# Shaping a minibinder against a YopX domain protein

The starting design is an 82-residue minibinder that meets its target, a YopX domain-containing protein from Clostridiaceae, with a strand and a helix.

Target: MRDIMFRGKDKLGNWHYGNLHMDITTGSYKCHINSRISVDNPEFIEVDRETVGQMTDSNDIDGNPIWEGDLVNQRSVLIGDNDNLSFTGYVKFSEGQWLIDNEETAIPLWSEHRENKIVE

Starting binder: DINLNGVRIRPNPDGTITVRFPDGTTVTFYPKSEEEFEILLEVIKRVLKKYGVKSENISTEIIFEIIEDIVRELLEELRRRQ

Predicted starting complex, target first:
Amino acid sequence: MRDIMFRGKDKLGNWHYGNLHMDITTGSYKCHINSRISVDNPEFIEVDRETVGQMTDSNDIDGNPIWEGDLVNQRSVLIGDNDNLSFTGYVKFSEGQWLIDNEETAIPLWSEHRENKIVE
Amino acid sequence: DINLNGVRIRPNPDGTITVRFPDGTTVTFYPKSEEEFEILLEVIKRVLKKYGVKSENISTEIIFEIIEDIVRELLEELRRRQ
Repeated sequence: MRDIMFRGKDKLGNWHYGNLHMDITTGSYKCHINSRISVDNPEFIEVDRETVGQMTDSNDIDGNPIWEGDLVNQRSVLIGDNDNLSFTGYVKFSEGQWLIDNEETAIPLWSEHRENKIVE
Repeated sequence: DINLNGVRIRPNPDGTITVRFPDGTTVTFYPKSEEEFEILLEVIKRVLKKYGVKSENISTEIIFEIIEDIVRELLEELRRRQ
């Protein structure tokens, strides 16, 4: 069974991947990613809490893993559909599934006849 | 260790409390006193029971909501005791 992977961005803007660890005081929330590259000497890298997210079980059309918090455009692959059938939103997890959410509504991240593209 | 439906709560000898969620996420709280430690331990148990965390329902947002509720309730209780 595959372990759940997290990512977070450090203060220099670099992404780190691994396990999530948090240190909490009454005035401070600190988030760290523990890279799993070295089992014998793990590194704990502080990351921005607002950038923390899980890897989803889906890739975009270019084969890139889609992450919680990514901005994603989803559109139909059916012949005859057009751009007014597309949907852009942020990836979130709710009630047991991954969704794309645009603050007005949400649709499933995975759908048989639709494909996703990460927008940044 | 205290186990609440797969979430483990460990009061540590150094005066901290570590919570391990089913997805492998760990959260360590750093109370400033024995009073805060005792209050925090009870608040952690109460909040975790309220959420009913399971491995199939864990998300980063849910973890952060739980943590924010724990801190909020701790601060409210500390204020009541002034």

The binder's fourth strand pairs with the target strand running from L20 to I24, through backbone hydrogen bonds from binder T26, T28 and, just past the strand, Y30. Alongside, the binder's second helix presents F64 to target M22, C31, R49 and V52, while binder E68 forms a salt bridge with target R49.

All structures and binding effects here are computed, and only experiment could confirm them. Each mutant is built on and compared with the template, the best design up to that point.

## The helix, its preceding loop and the strand edge

The first mutant combines E56R with I67V and comes out ahead in the prediction. In the binder loop, E56 only grazes target F93, whereas R56 lies against target M1 and I4 and hydrogen-bonds to the backbone of R2. On the helix, V67 keeps the isoleucine's contacts with target I24 and Y29 and adds M22. Binder S59 loses contact with target F93. Either replacement could account for the gain, and both enter the template.

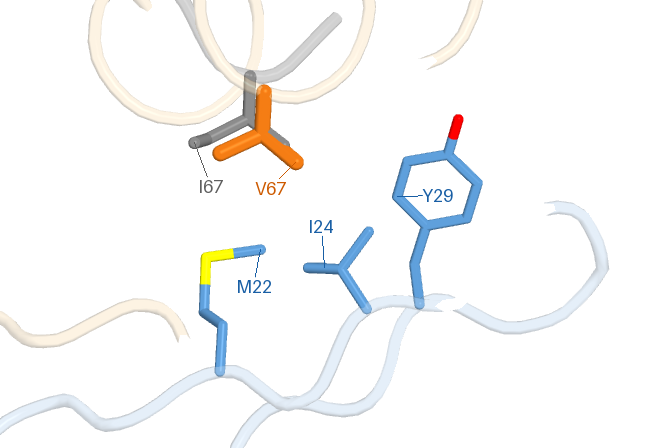
I67V beside target M22, I24 and Y29, with the old side chain gray, the new one orange and target residues blue. Throughout, dashed lines are the polar contacts of just the one model drawn; the text counts only contacts that most of the models share.

T25V, on the binder's fourth strand, is computed to be favorable. Threonine contacts target L20, and valine touches both L20 and F6. Exchanging a hydroxyl for a methyl preserves the branched shape that strands favor and probably suits these nonpolar neighbors better. Binder G24 also gains a backbone hydrogen bond to target L20, though a few contacts lapse, including that of binder D23 with target F6. V25 is carried forward.

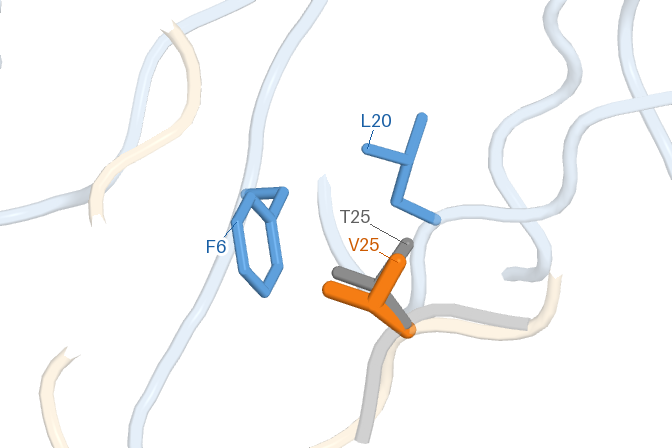
T25V with target F6 and L20.

Two helix replacements, V67L and L74F, together score below the template. L67 still reaches target M22 and I24 but loses Y29. L74 is only marginally in contact with target T26, and F74 finds no lasting partner. Losing Y29 may matter, but the effects cannot be separated, and neither replacement is kept.

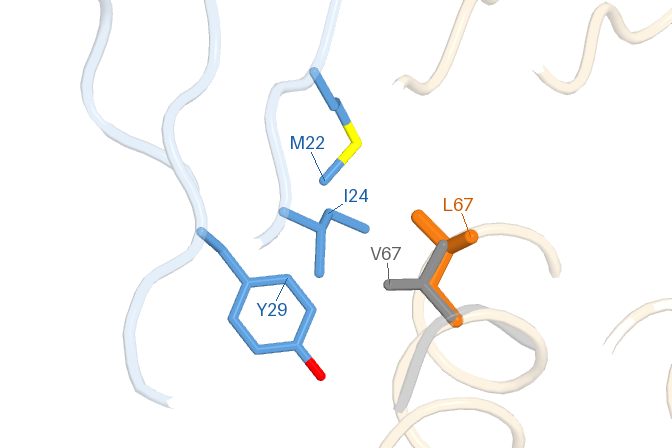
V67L with target M22, I24 and Y29.

## The helix pocket and the paired strands

F64Y leaves the prediction essentially unchanged. The tyrosine stays against target M22 and R49 and hydrogen-bonds to the R49 backbone, but gives up C31 and V52. Binder V67 and V71 lose target M22 and Y29, respectively. The new polar bond plausibly just offsets the lost nonpolar contact, and F64 stays.

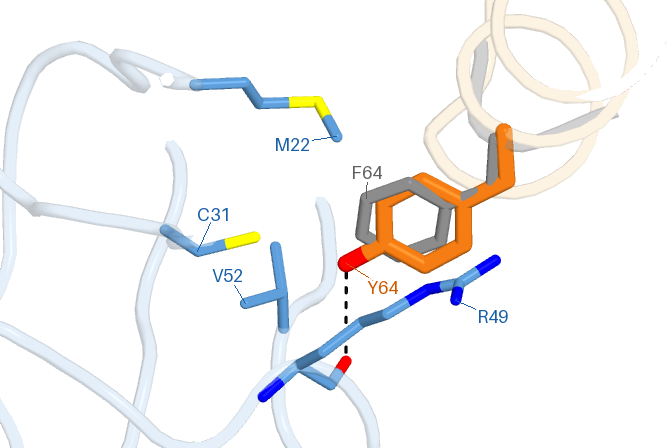
F64Y among target M22, C31, R49 and V52.

Binder T26S scores level with the template. Serine retains the backbone bonds to target L20 and M22, and a hydrogen bond to H21 takes the place of threonine's packing against that residue. This position seems to work mainly through its main chain. The template keeps threonine.

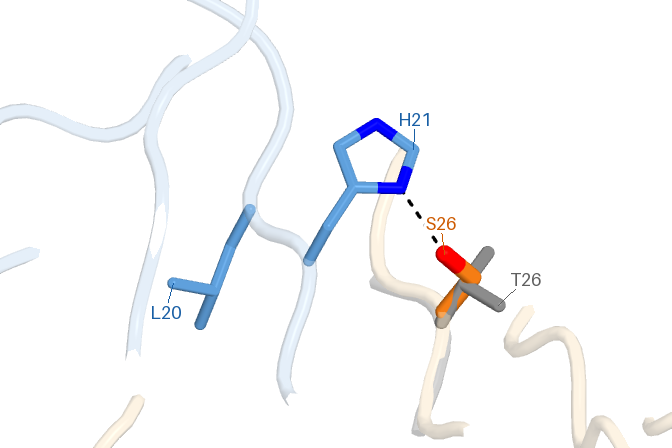
Binder T26S beside target L20 and H21.

Y30M with L75T gives a predicted loss. In the loop after the binder strand, methionine preserves the backbone bond to target I24 and touches D23 and T25, but cannot reproduce the tyrosine's hydrogen bond to D23. On the helix, the shorter, polar T75 loses leucine's contact with target T26. Either loss could be responsible, and the pair is dropped.

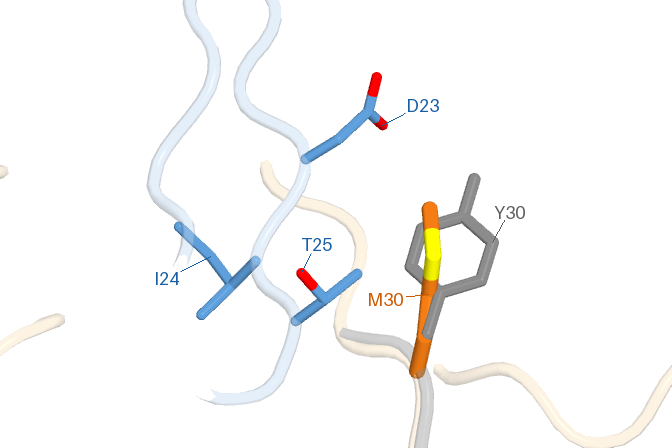
Y30M with target D23, I24 and T25.

The strand mutant carrying V25I and F29L is inferior by the score. I25 touches target F6 and L20 just as valine does, and L29 touches target I24 just as phenylalanine does. The contacts therefore do not explain the result, and V25 and F29 remain.

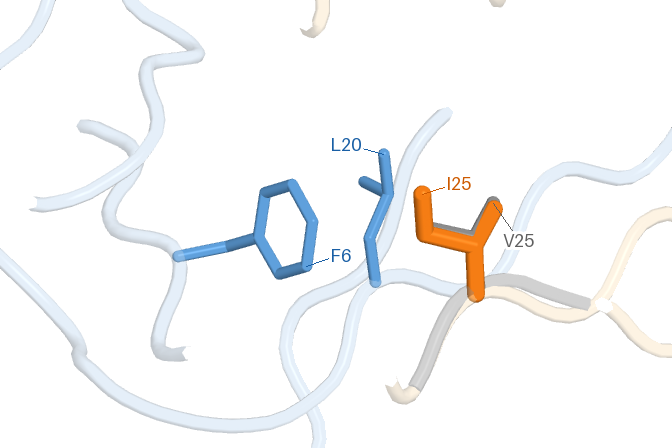
V25I with target F6 and L20.

## The entrance to the helix

S59P, just ahead of the binder's second helix, brings a predicted gain. Serine, back in contact in the current template, and proline both rest against target F93, so the contact changes lie elsewhere. Binder R20 gains a salt bridge with target D3, and binder D23 gains a backbone bond to target I4 and contact with F6. Backbone bonds from binder G24 to target L20 and from binder E61 to target E68 disappear. Proline restricts the backbone and may settle the loop in a way that helps the binder meet the target's N-terminus. P59 joins the template.

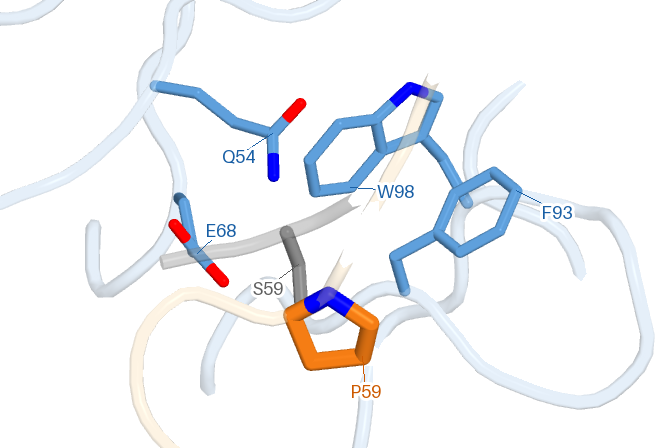
S59P near target Q54, E68, F93 and W98.

T60Y together with V67Y scores far below the template. At the start of the helix, T60 touches target V52 and hydrogen-bonds to target E68 through both side chain and backbone. Y60 contacts target F6, V52 and Q54 but loses those bonds, while Y67 has the same partners as valine. The links from binder R20 and D23 to target D3, I4 and F6 also vanish. The added bulk may shift the binder, though neither tyrosine can be singled out. Both are discarded.

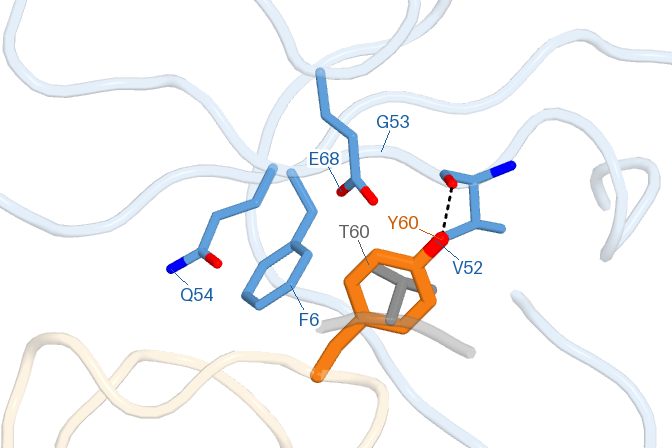
T60Y with target F6, V52, G53, Q54 and E68.

## The rim and the helix pocket

K32L is computed to be neutral. This binder loop lysine only skims target T26, and leucine makes no persistent contact. Other contacts shuffle with no net effect: binder V27 gains target I24, for example, while binder Y30 loses its hydrogen bond to target D23. K32 is retained.

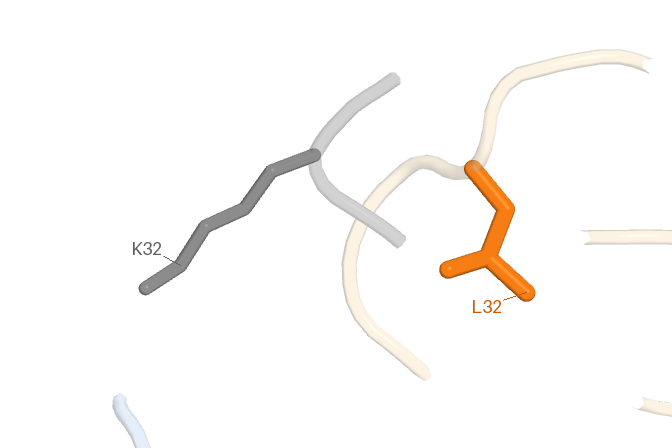
K32L, with the old binder laid onto the new pose and no target residue close enough to draw.

With F64W, the mutant comes out about even. Tryptophan keeps target M22, C31 and R49 and exchanges V52 for Y29, while binder I63 takes over from V67 in contacting target M22. The pocket appears to accept a larger ring without rewarding it, so the template is unchanged.

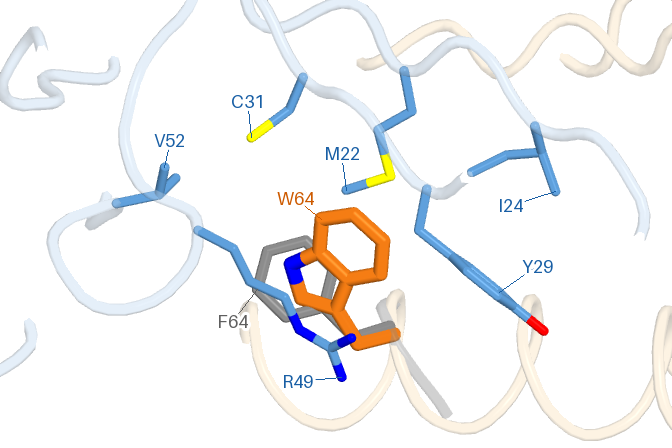
F64W among target M22, I24, Y29, C31, R49 and V52.

K32Q also makes no appreciable difference to the score and is not adopted. Glutamine, like leucine, gives up the lysine's faint contact with target T26. Charged, nonpolar and polar side chains all fare alike here, as expected for a position outside the working interface.

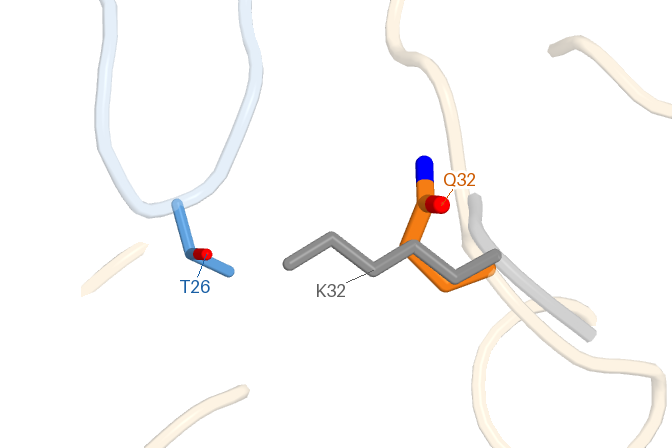
K32Q near target T26.

F64I produces a large predicted loss and is rejected. Isoleucine holds none of the phenylalanine's contacts with target M22, C31, R49 and V52. The salt bridges from binder E68 to target R49 and from binder R20 to target D3 break as well. Since tyrosine and tryptophan are tolerated, the pocket probably needs the reach and flat face of an aromatic ring, which a short, branched side chain cannot supply.

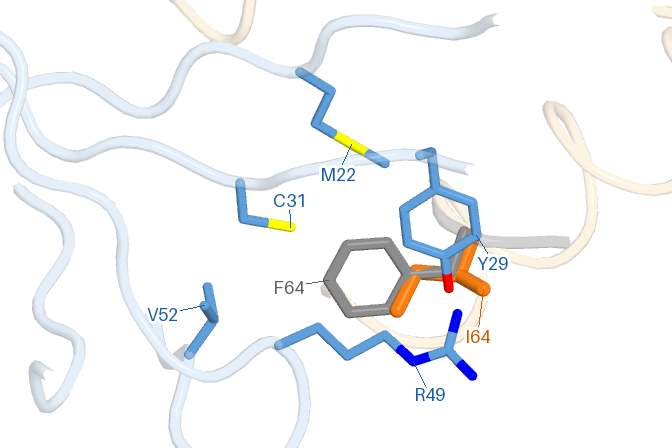
F64I with target M22, Y29, C31, R49 and V52.

## The flanking loops and the strand

R56Q comes out behind in the prediction. Arginine's contact with target M1 and its hydrogen bond to the R2 backbone give way to a glancing touch on I4. This single replacement shows that R56, which stays, contributes in the model, probably through its length and its hydrogen-bonding guanidinium group.

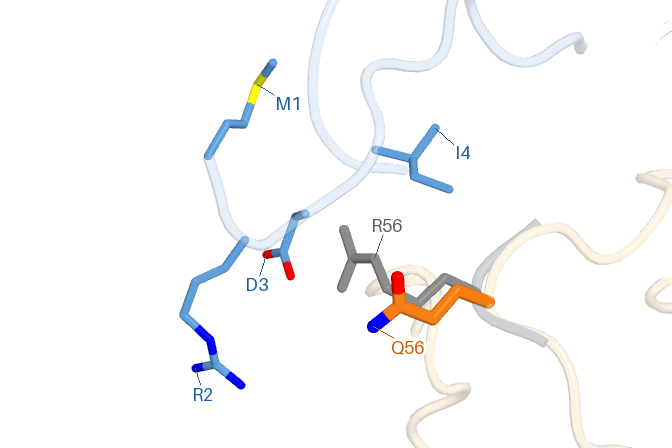
R56Q beside target M1, R2, D3 and I4.

The pairing of Y30V and V67F is computed to be strongly unfavorable. V30 retains the backbone bond to target I24 and contact with T25, but loses target D23 entirely. F67, despite its size, touches only target I24 and gives up M22 and Y29. Both positions lose partners, so the cost cannot be assigned to one, and neither replacement is kept.

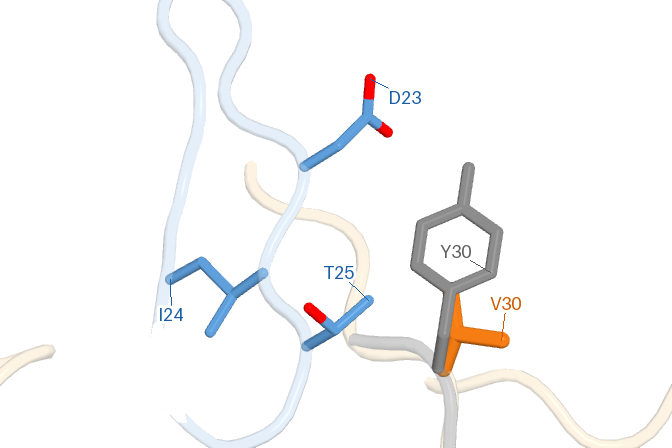
Y30V with target D23, I24 and T25.

T28L scores much the same as the template, which keeps its threonine. Both residues make the same backbone bonds to target M22 and I24, suggesting that strand pairing matters more here than the side chain. Binder T26 loses its hydrogen bond to target H21, and binder V71 its contact with target T26, at no evident cost.

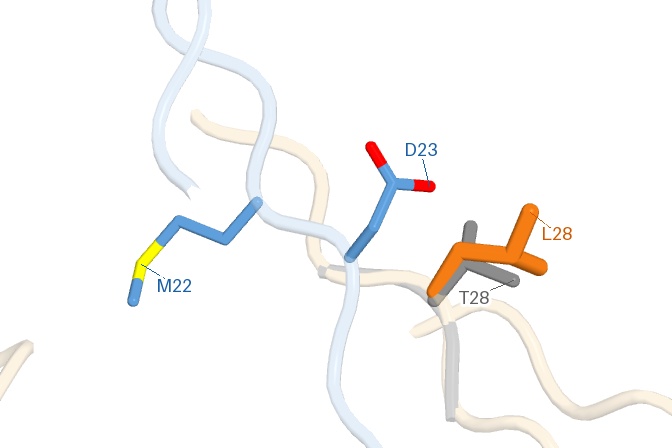
T28L beside target M22 and D23.

## The resulting interface

The best design is the template established by S59P, carrying T25V, E56R, S59P and I67V. It scores far above the starting design, and its interface is predicted with confidence.

Final binder: DINLNGVRIRPNPDGTITVRFPDGVTVTFYPKSEEEFEILLEVIKRVLKKYGVKSRNIPTEIIFEIVEDIVRELLEELRRRQ

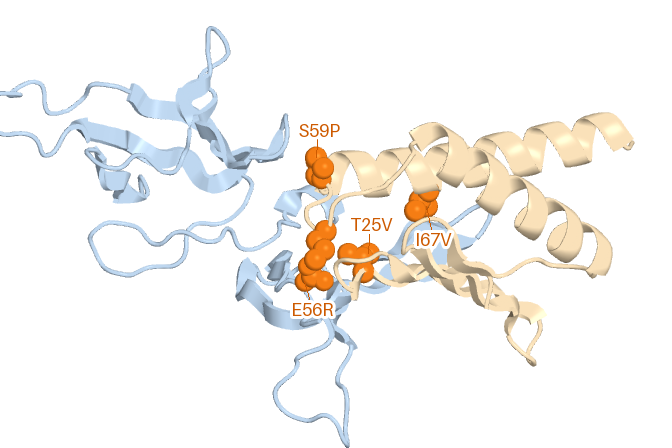
The whole final complex, with the target pale blue, the binder pale orange and side chains that differ from the start as orange spheres.

The predictions favor a binder that pairs a strand with target L20 to I24 and places an aromatic ring at binder position 64, against target M22, C31, R49 and V52. Around this core they favor a compact nonpolar V25 facing target F6 and L20, a long R56 reaching the target's N-terminus, and P59 next to target F93. Binder positions 26, 28 and 32 tolerate the replacements tried.

Evidence from paired replacements is less direct. It supports keeping binder Y30 and T60 for their hydrogen bonds to target D23 and E68, a small V67 against target M22, I24 and Y29, and the nonpolar F29 and L75. The predictions argue against isoleucine at 64 and glutamine at 56, and more tentatively against bulky side chains at 60 and 67, aromatic ones above all.